Designing a minibinder against a Streptomyces acyl carrier protein

A surface that mixes greasy and charged groups poses a chemical problem: a binder must cover the hydrocarbon without stripping water from polar atoms that it cannot pair. The site considered here, on an acyl carrier protein from Streptomyces, is such a surface, with leucines and valines lying among glutamates, arginines and a glutamine. Every structure and binding outcome below came from computational prediction, and none was measured in an experiment.

Target sequence: MSDTTRSADLRDVMGQVLGVDASELADDFGPNQVATWTSLKHLELVVSLEEVYGVSLTQQDVRAMRSVAAVREILAGHGVTA

Starting binder, 63 residues: MNLSEEDRFYMPILQAASNFVVEFLRYLAGGEGPAVDRYPDEMAARIAAVAARLIVEYFRDNN

Here is the predicted structure of the unmutated complex.
Amino acid sequence: MSDTTRSADLRDVMGQVLGVDASELADDFGPNQVATWTSLKHLELVVSLEEVYGVSLTQQDVRAMRSVAAVREILAGHGVTA
Amino acid sequence: MNLSEEDRFYMPILQAASNFVVEFLRYLAGGEGPAVDRYPDEMAARIAAVAARLIVEYFRDNN
């Protein structure tokens, strides 16, 4: 195992779940900018983030997942640099 | 319209969580689960598990 392996790029993970190119996911990108970020997709995103990054997101974290920047900060709070 | 913006954002997510859990249980019993059927079985189970957890946390935190 290699300690140099970094976490997957957050924008790639989110882009795959939301059905958008990672290049479109600016830091302020949020649910209000794309119709595909539905309530069910929000749950799918939580599952994907927990699986990819090995974290367990709290209800407060899930409530706060309102932008790419917010997700990055939440993951940082769990010790993950994405 | 006096709910916090986070609460207004979060309530539809809890509704989707509740709906998904009900569909998943019906699906396990051999019934219909159209949203569930869009996912591989393991992913559907993971979504249902997260959904159930968030529902429990909501009632603990609000009661």

In the starting model, the binder's first helix lay against target S39, L40, H42 and L43 and reached target R63 and R66. Its third helix ran past target V47, E50, Q59 and V62, while a loop met target E44. Each variant was made from the incumbent, the best design so far, and compared with it. Substitution positions always refer to the binder.

The first variant changed F to E at position 9 and L to Q at position 54. The phenylalanine had rested on target P31, H42 and R66, and the leucine on target V62. Modelling indicated that the pair may make the binder less potent than the incumbent. E9 formed a salt bridge with target R66 but left P31 and H42, while Q54 stayed against target V62. The ion pair probably could not repay the lost nonpolar contact.

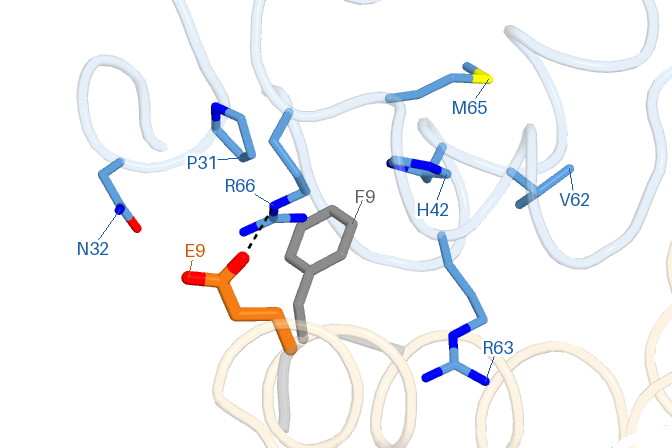
F to E at position 9 near target P31, H42 and R66, with the old side chain gray, the new one orange and target residues blue. Throughout, dashed lines are the polar contacts of just the one model drawn; the text follows the consensus of the predictions, so the two can differ.

Next came Y to L at position 39 and D to L at position 61. The tyrosine had touched target L40 and E44, hydrogen bonding to the latter, and the aspartate had hydrogen bonded to target Q59. Predicted affinity stood below the incumbent's. L39 only grazed target E44, and L61 found no stable partner. Leucine's side chain cannot hydrogen bond, which plausibly explains the decline.

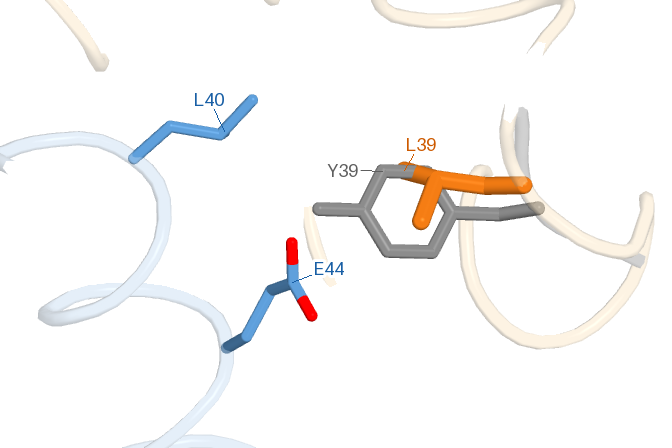
Y to L at position 39, with target L40 and E44.

Another variant combined E to Q at position 6, Y to D at position 10 and E to D at position 57. E6 had brushed target R63, A64 and R66, Y10 had covered target Q59, V62 and R63, and E57 had made hydrogen bonds involving the backbone at target Q59. The variant was predicted to be a worse binder. D10 paired with target R63, but binder D7 lost its own bridge to that arginine, and Q6 and D57 hardly reached the target. One salt bridge seems merely to have replaced another while other contacts fell away.

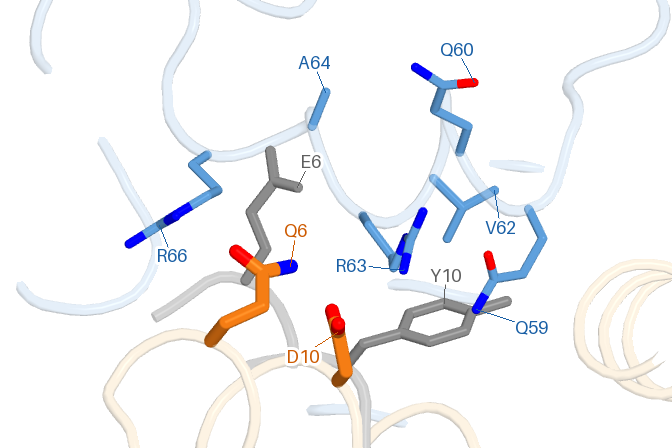
Y to D at position 10 and E to Q at position 6, with target Q59, V62, R63 and R66.

I to N at position 47, where isoleucine had leaned on target V47, was tried with E to V at position 57, where glutamate had bonded to target Q59. With both introduced, the modelled interaction weakened greatly. The new residues kept those neighbors, but the hydrogen bonds at position 57 vanished, and binder I13 and A17 left target L43. A polar amide beside valine was a likely liability.

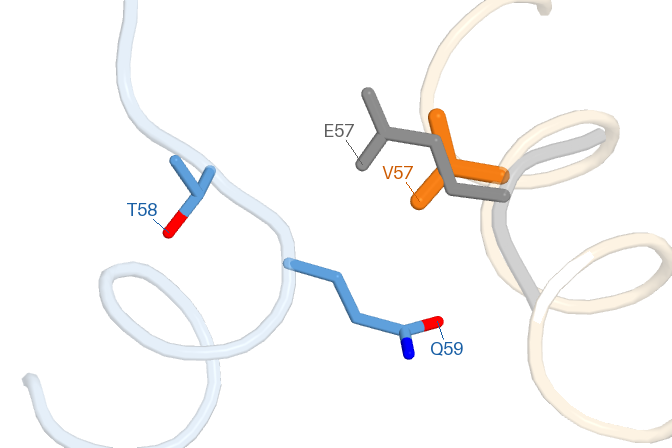
E to V at position 57, with target T58 and Q59.

A to T at position 17 was paired with E to D at position 57. The alanine had sat against target L43, and the glutamate had bonded to target Q59. The calculation suggested much poorer binding. T17 still met target L43, and D57 touched target Q59 without hydrogen bonding. Threonine's branched, polar side chain may have suited the leucine badly, though the contacts hardly explain so large a drop.

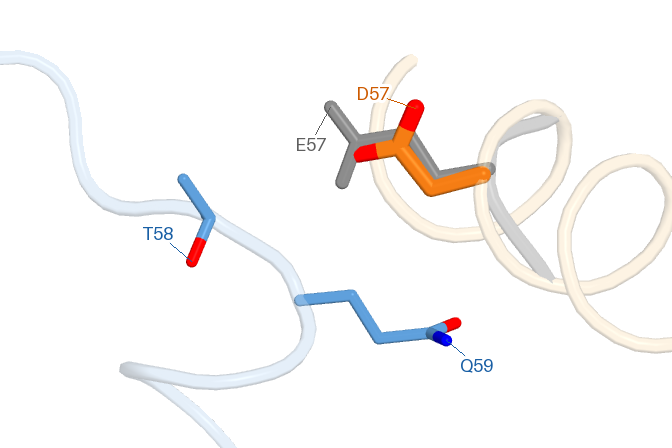
E to D at position 57, beside target T58 and Q59.

The following variant changed F to D at position 9 and I to S at position 13. F9 had lain on target P31, H42 and R66, and I13 on target S39, H42 and L43. The complex was expected to hold far less tightly than the incumbent's. D9 kept only a salt bridge to target R66, and S13 scarcely reached target S39. Both residues had withdrawn from target H42, suggesting that this patch needed nonpolar cover.

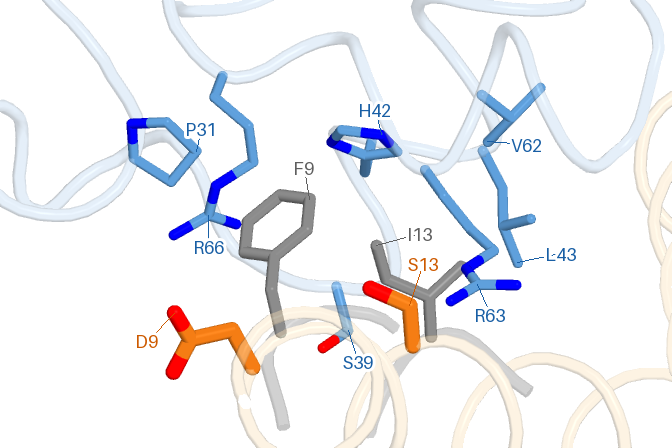
F to D at position 9 and I to S at position 13, with target P31, S39, H42, L43 and R66.

E to R at position 5, Y to H at position 39 and L to F at position 54 came together. E5 had skimmed target R66, Y39 had met target L40 and E44, and L54 had touched target V62. By prediction, they may leave the binder far less potent. R5 had no lasting contact, and H39 kept the hydrogen bond to target E44 but lost L40. F54 reached target V46, Q59 and V62, yet binder M43 and V50 lost contacts, as though the ring had displaced its own helix.

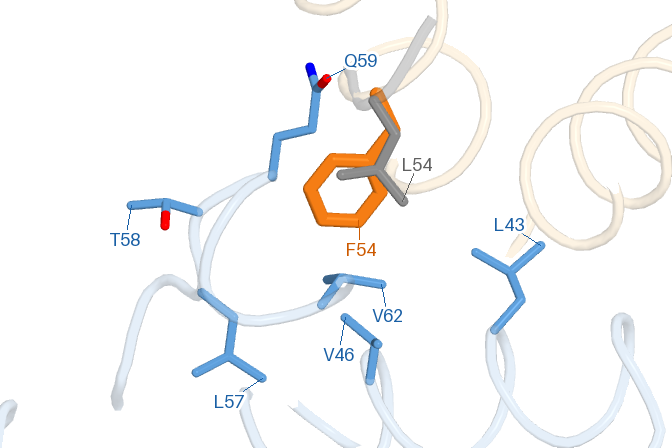
L to F at position 54, with target V46, Q59 and V62.

Y to Q at position 10 and E to T at position 57 altered two neighbors of target Q59, the tyrosine having also covered target V62 and R63. Computed affinity fell below the incumbent's. Both new residues hydrogen bonded to target Q59, but Q10 missed V62, and binder D61 lost its bond to Q59. The new bonds may only have displaced existing ones.

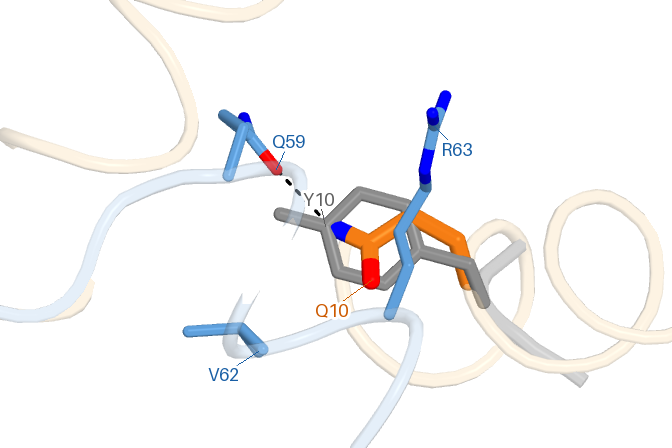
Y to Q at position 10, with target Q59, V62 and R63.

F to Y at position 20 accompanied I to Y at position 47. The old residues had rested on target L40 and V47, respectively. The model rated this variant a worse binder. Y20 made only glancing contact, while Y47 lay on target E44 and V47. Binder I13, M43 and V50 lost nonpolar contacts, so the added bulk perhaps pried the surfaces apart, despite new polar contacts from binder E6.

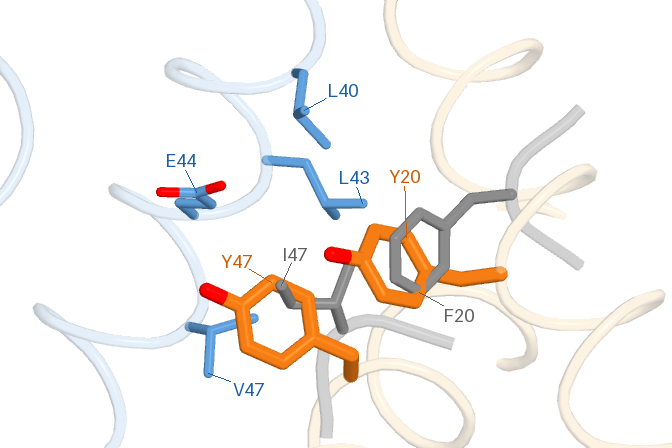
I to Y at position 47 and F to Y at position 20, with target L40, L43, E44 and V47.

The next variant carried I to V at position 13, A to G at position 51 and E to Q at position 57. I13 had touched target S39, H42 and L43, A51 had no regular partner, and E57 had bonded to target Q59. Once these were introduced, the predicted interaction strengthened, and all three passed into the new incumbent. V13 retained the isoleucine's partners, G51 still made no stable contact, and Q57 lay against target Q59 while bonding to its backbone. Smaller residues may have let the helices settle, but no substitution could be credited alone.

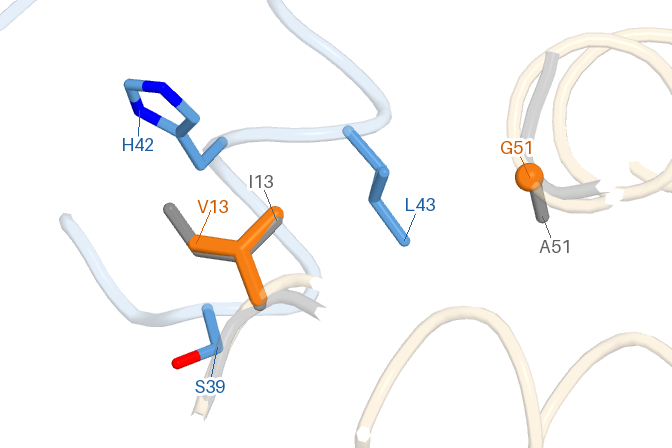
I to V at position 13 and A to G at position 51, with target S39, H42 and L43.

On this background, L to Y at position 54 was joined by Y to M at position 58. Both old residues had touched target Q59, and the leucine also V62. Evaluation of the model suggested far poorer binding. Y54 added contact with target V46 and a hydrogen bond to the backbone of target L57, whereas M58 nearly lost target Q59. As with phenylalanine, a ring at position 54 touched more without evident benefit, possibly because it crowded the site.

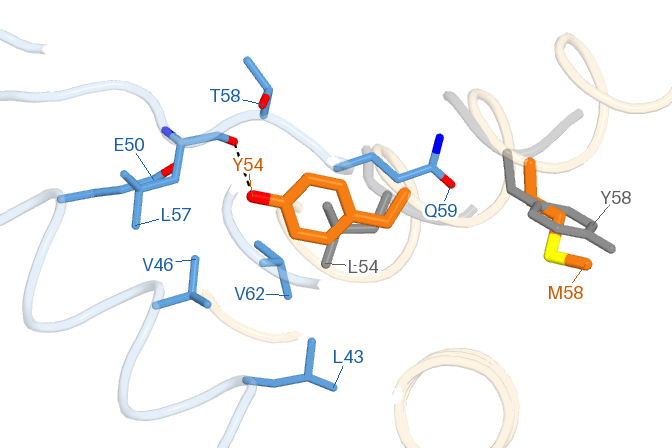
L to Y at position 54 and Y to M at position 58, with target V46, L57, Q59 and V62.

E to S at position 5 and Q to S at position 57 replaced a residue that skimmed target R66 and one that bonded to the backbone of target Q59. The modelled complex held about as tightly as the incumbent, which was retained. S5 made a backbone hydrogen bond with target R66, S57 touched target Q59 without bonding, and binder E6 lost a salt bridge to target R63. Gains and losses perhaps cancelled, and the bond at position 57 was apparently dispensable.

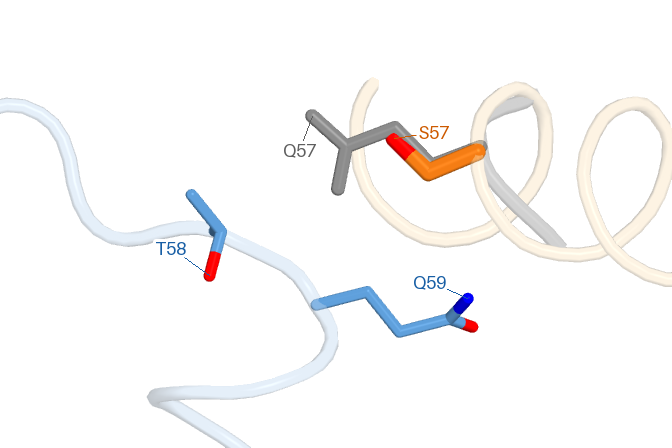
Q to S at position 57, with target T58 and Q59.

Then came P to V at position 12, Y to Q at position 39 and L to I at position 54. P12 had grazed target S39, Y39 had bonded to target E44, and L54 had met target Q59 and V62. The prediction was that these may make the binder much less potent. I54 kept the leucine's partners, but neither V12 nor Q39 engaged the target, and binder F9 left target R66. Losing the tyrosine was one plausible cause.

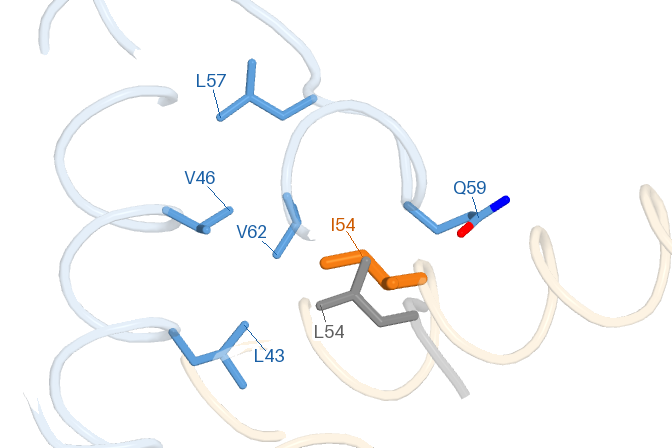
L to I at position 54, with target Q59 and V62.

A further variant combined E to S at position 6, A to P at position 35 and Q to F at position 57. E6 had paired with target R63, A35 had brushed target L40, and Q57 had bonded to target Q59. Expected affinity stood below the incumbent's. P35 settled on target L40 and F57 on target Q59, but the salt bridge and hydrogen bond disappeared. Since both had also gone in the roughly neutral serine variant, the proline or the ring may have carried a cost.

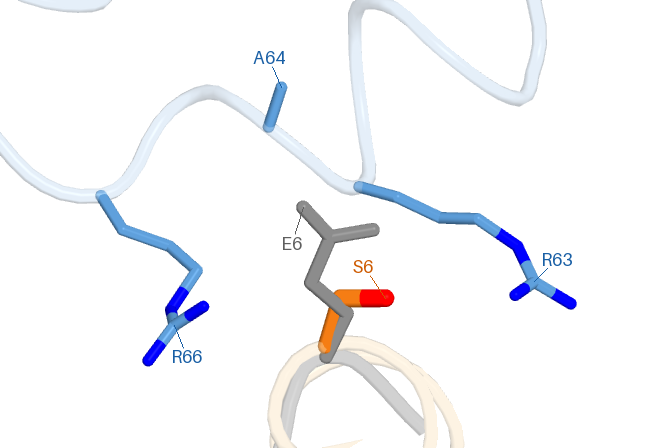
E to S at position 6, with target R63, A64 and R66.

A to E at position 35 was tested with I to L at position 47. In the incumbent, both residues lightly touched target L40, and I47 also skimmed target L43, E44 and V47. The variant was predicted to be about as good a binder, and the incumbent stayed. E35 met target L40 and L47 sat more firmly on target L43, E44 and V47, while binder V13 and A17 left L43. Packing appeared to be redistributed with little net gain.

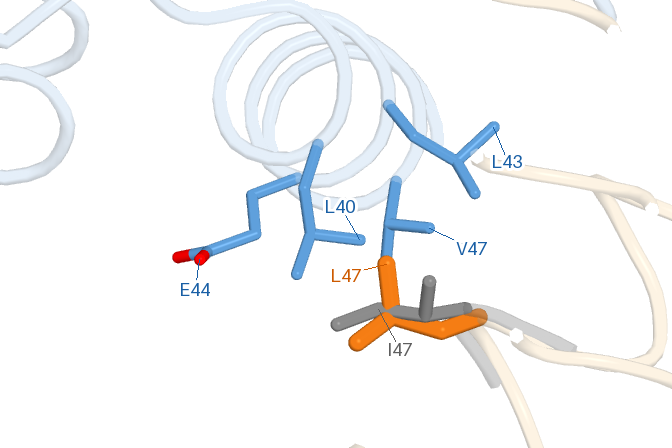
I to L at position 47, with target L40, L43, E44 and V47.

F to W at position 9 came with P to E at position 12. The phenylalanine had covered target P31, H42 and R66, and the proline had grazed target S39. With these in place, the computed interaction strengthened, and this variant became the incumbent. W9 kept the old partners and added target W37, T38 and S39, while binder E5 gained a hydrogen bond to target N32. E12 remained peripheral. The broad indole probably filled the patch better, although removing a helix proline could also have helped.

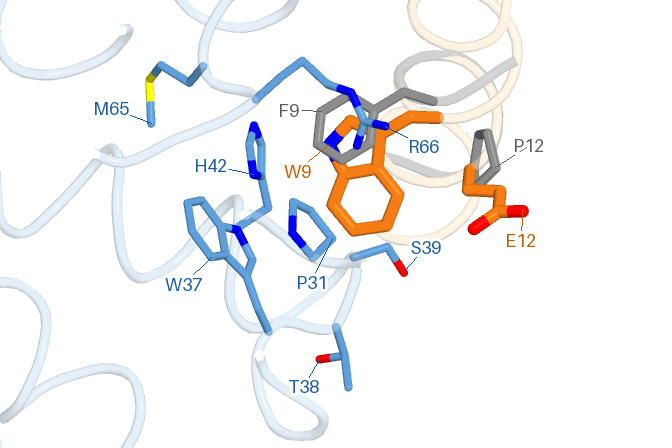
F to W at position 9 and P to E at position 12, with target P31, W37, T38, S39, H42 and R66.

Y to T at position 10 was combined with M to R at position 43. Y10 had covered target Q59, V62 and R63, bonding to Q59, and M43 had rested on target V47. The prediction suggested essentially unchanged binding, so neither was kept. T10 largely withdrew, while R43 formed a salt bridge with target E44 and a hydrogen bond with target S48. These and other new polar contacts may have offset the lost packing.

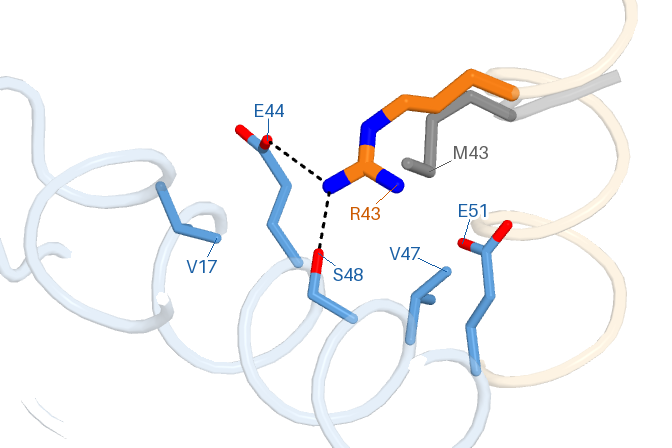
M to R at position 43, with target E44, V47 and S48.

Another variant changed E to L at position 12, N to V at position 19 and M to R at position 43. E12 had skimmed target S39, N19 had no consistent partner, and M43 had touched target V47. The complex was predicted to bind far less tightly. The binder could not be placed reliably, so no contacts explain the result. Because R43 had been tolerated before, suspicion fell on the two new nonpolar residues or on the combination.

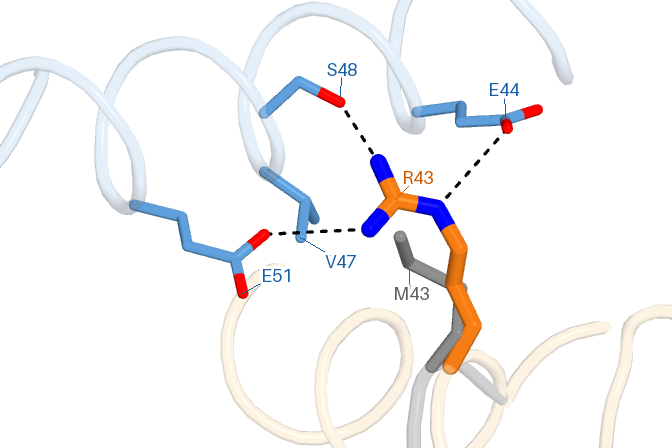
M to R at position 43, shown with target E44, V47, S48 and E51.

The best design overall therefore carried F to W at position 9, P to E at position 12, I to V at position 13, A to G at position 51 and E to Q at position 57. It was predicted to bind far better than the start, with a confidently modelled interface.

Final binder: MNLSEEDRWYMEVLQAASNFVVEFLRYLAGGEGPAVDRYPDEMAARIAAVGARLIVQYFRDNN

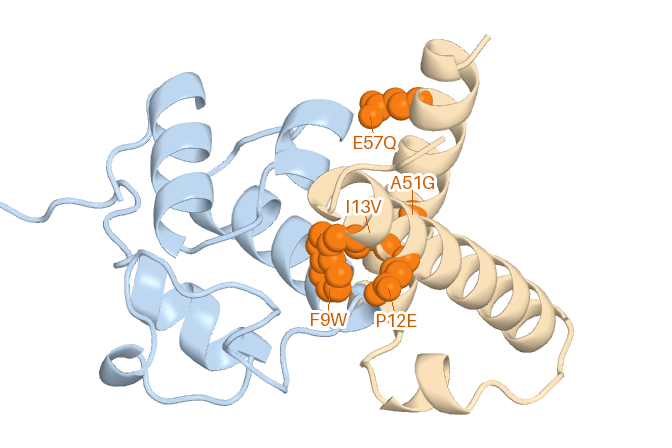
The whole final complex, with the target pale blue, the binder pale orange and side chains differing from the start as orange spheres.

Since substitutions always came in groups, the lessons remained inferences. On the binder's first helix, the predictions favored a large aromatic at position 9, over target P31, W37 and H42, and a compact aliphatic at position 13, against target H42 and L43. Binder A17 and F20 completed the cover of target L43 and L40. Binder Y10 spanned target Q59, V62 and R63, though its loss was tolerated alongside arginine at position 43. In the loop, tyrosine at position 39, bonded to target E44, was preferred in every comparison.

On the third helix, the predictions favored isoleucine or leucine at position 47 and leucine at position 54, against target V62. Small or medium neutral polar residues, glutamine or serine, suited position 57 beside target Q59, while binder R53 and D61 supplied polar contacts to target E50 and Q59. They argued against acids at position 9, serine at position 13, rings at positions 47 and 54, and nonpolar replacements at position 12. In these models, the target generally wanted well-fitted nonpolar cover with its polar neighbors paired, and extra bulk or a new salt bridge seldom repaid the packing it displaced.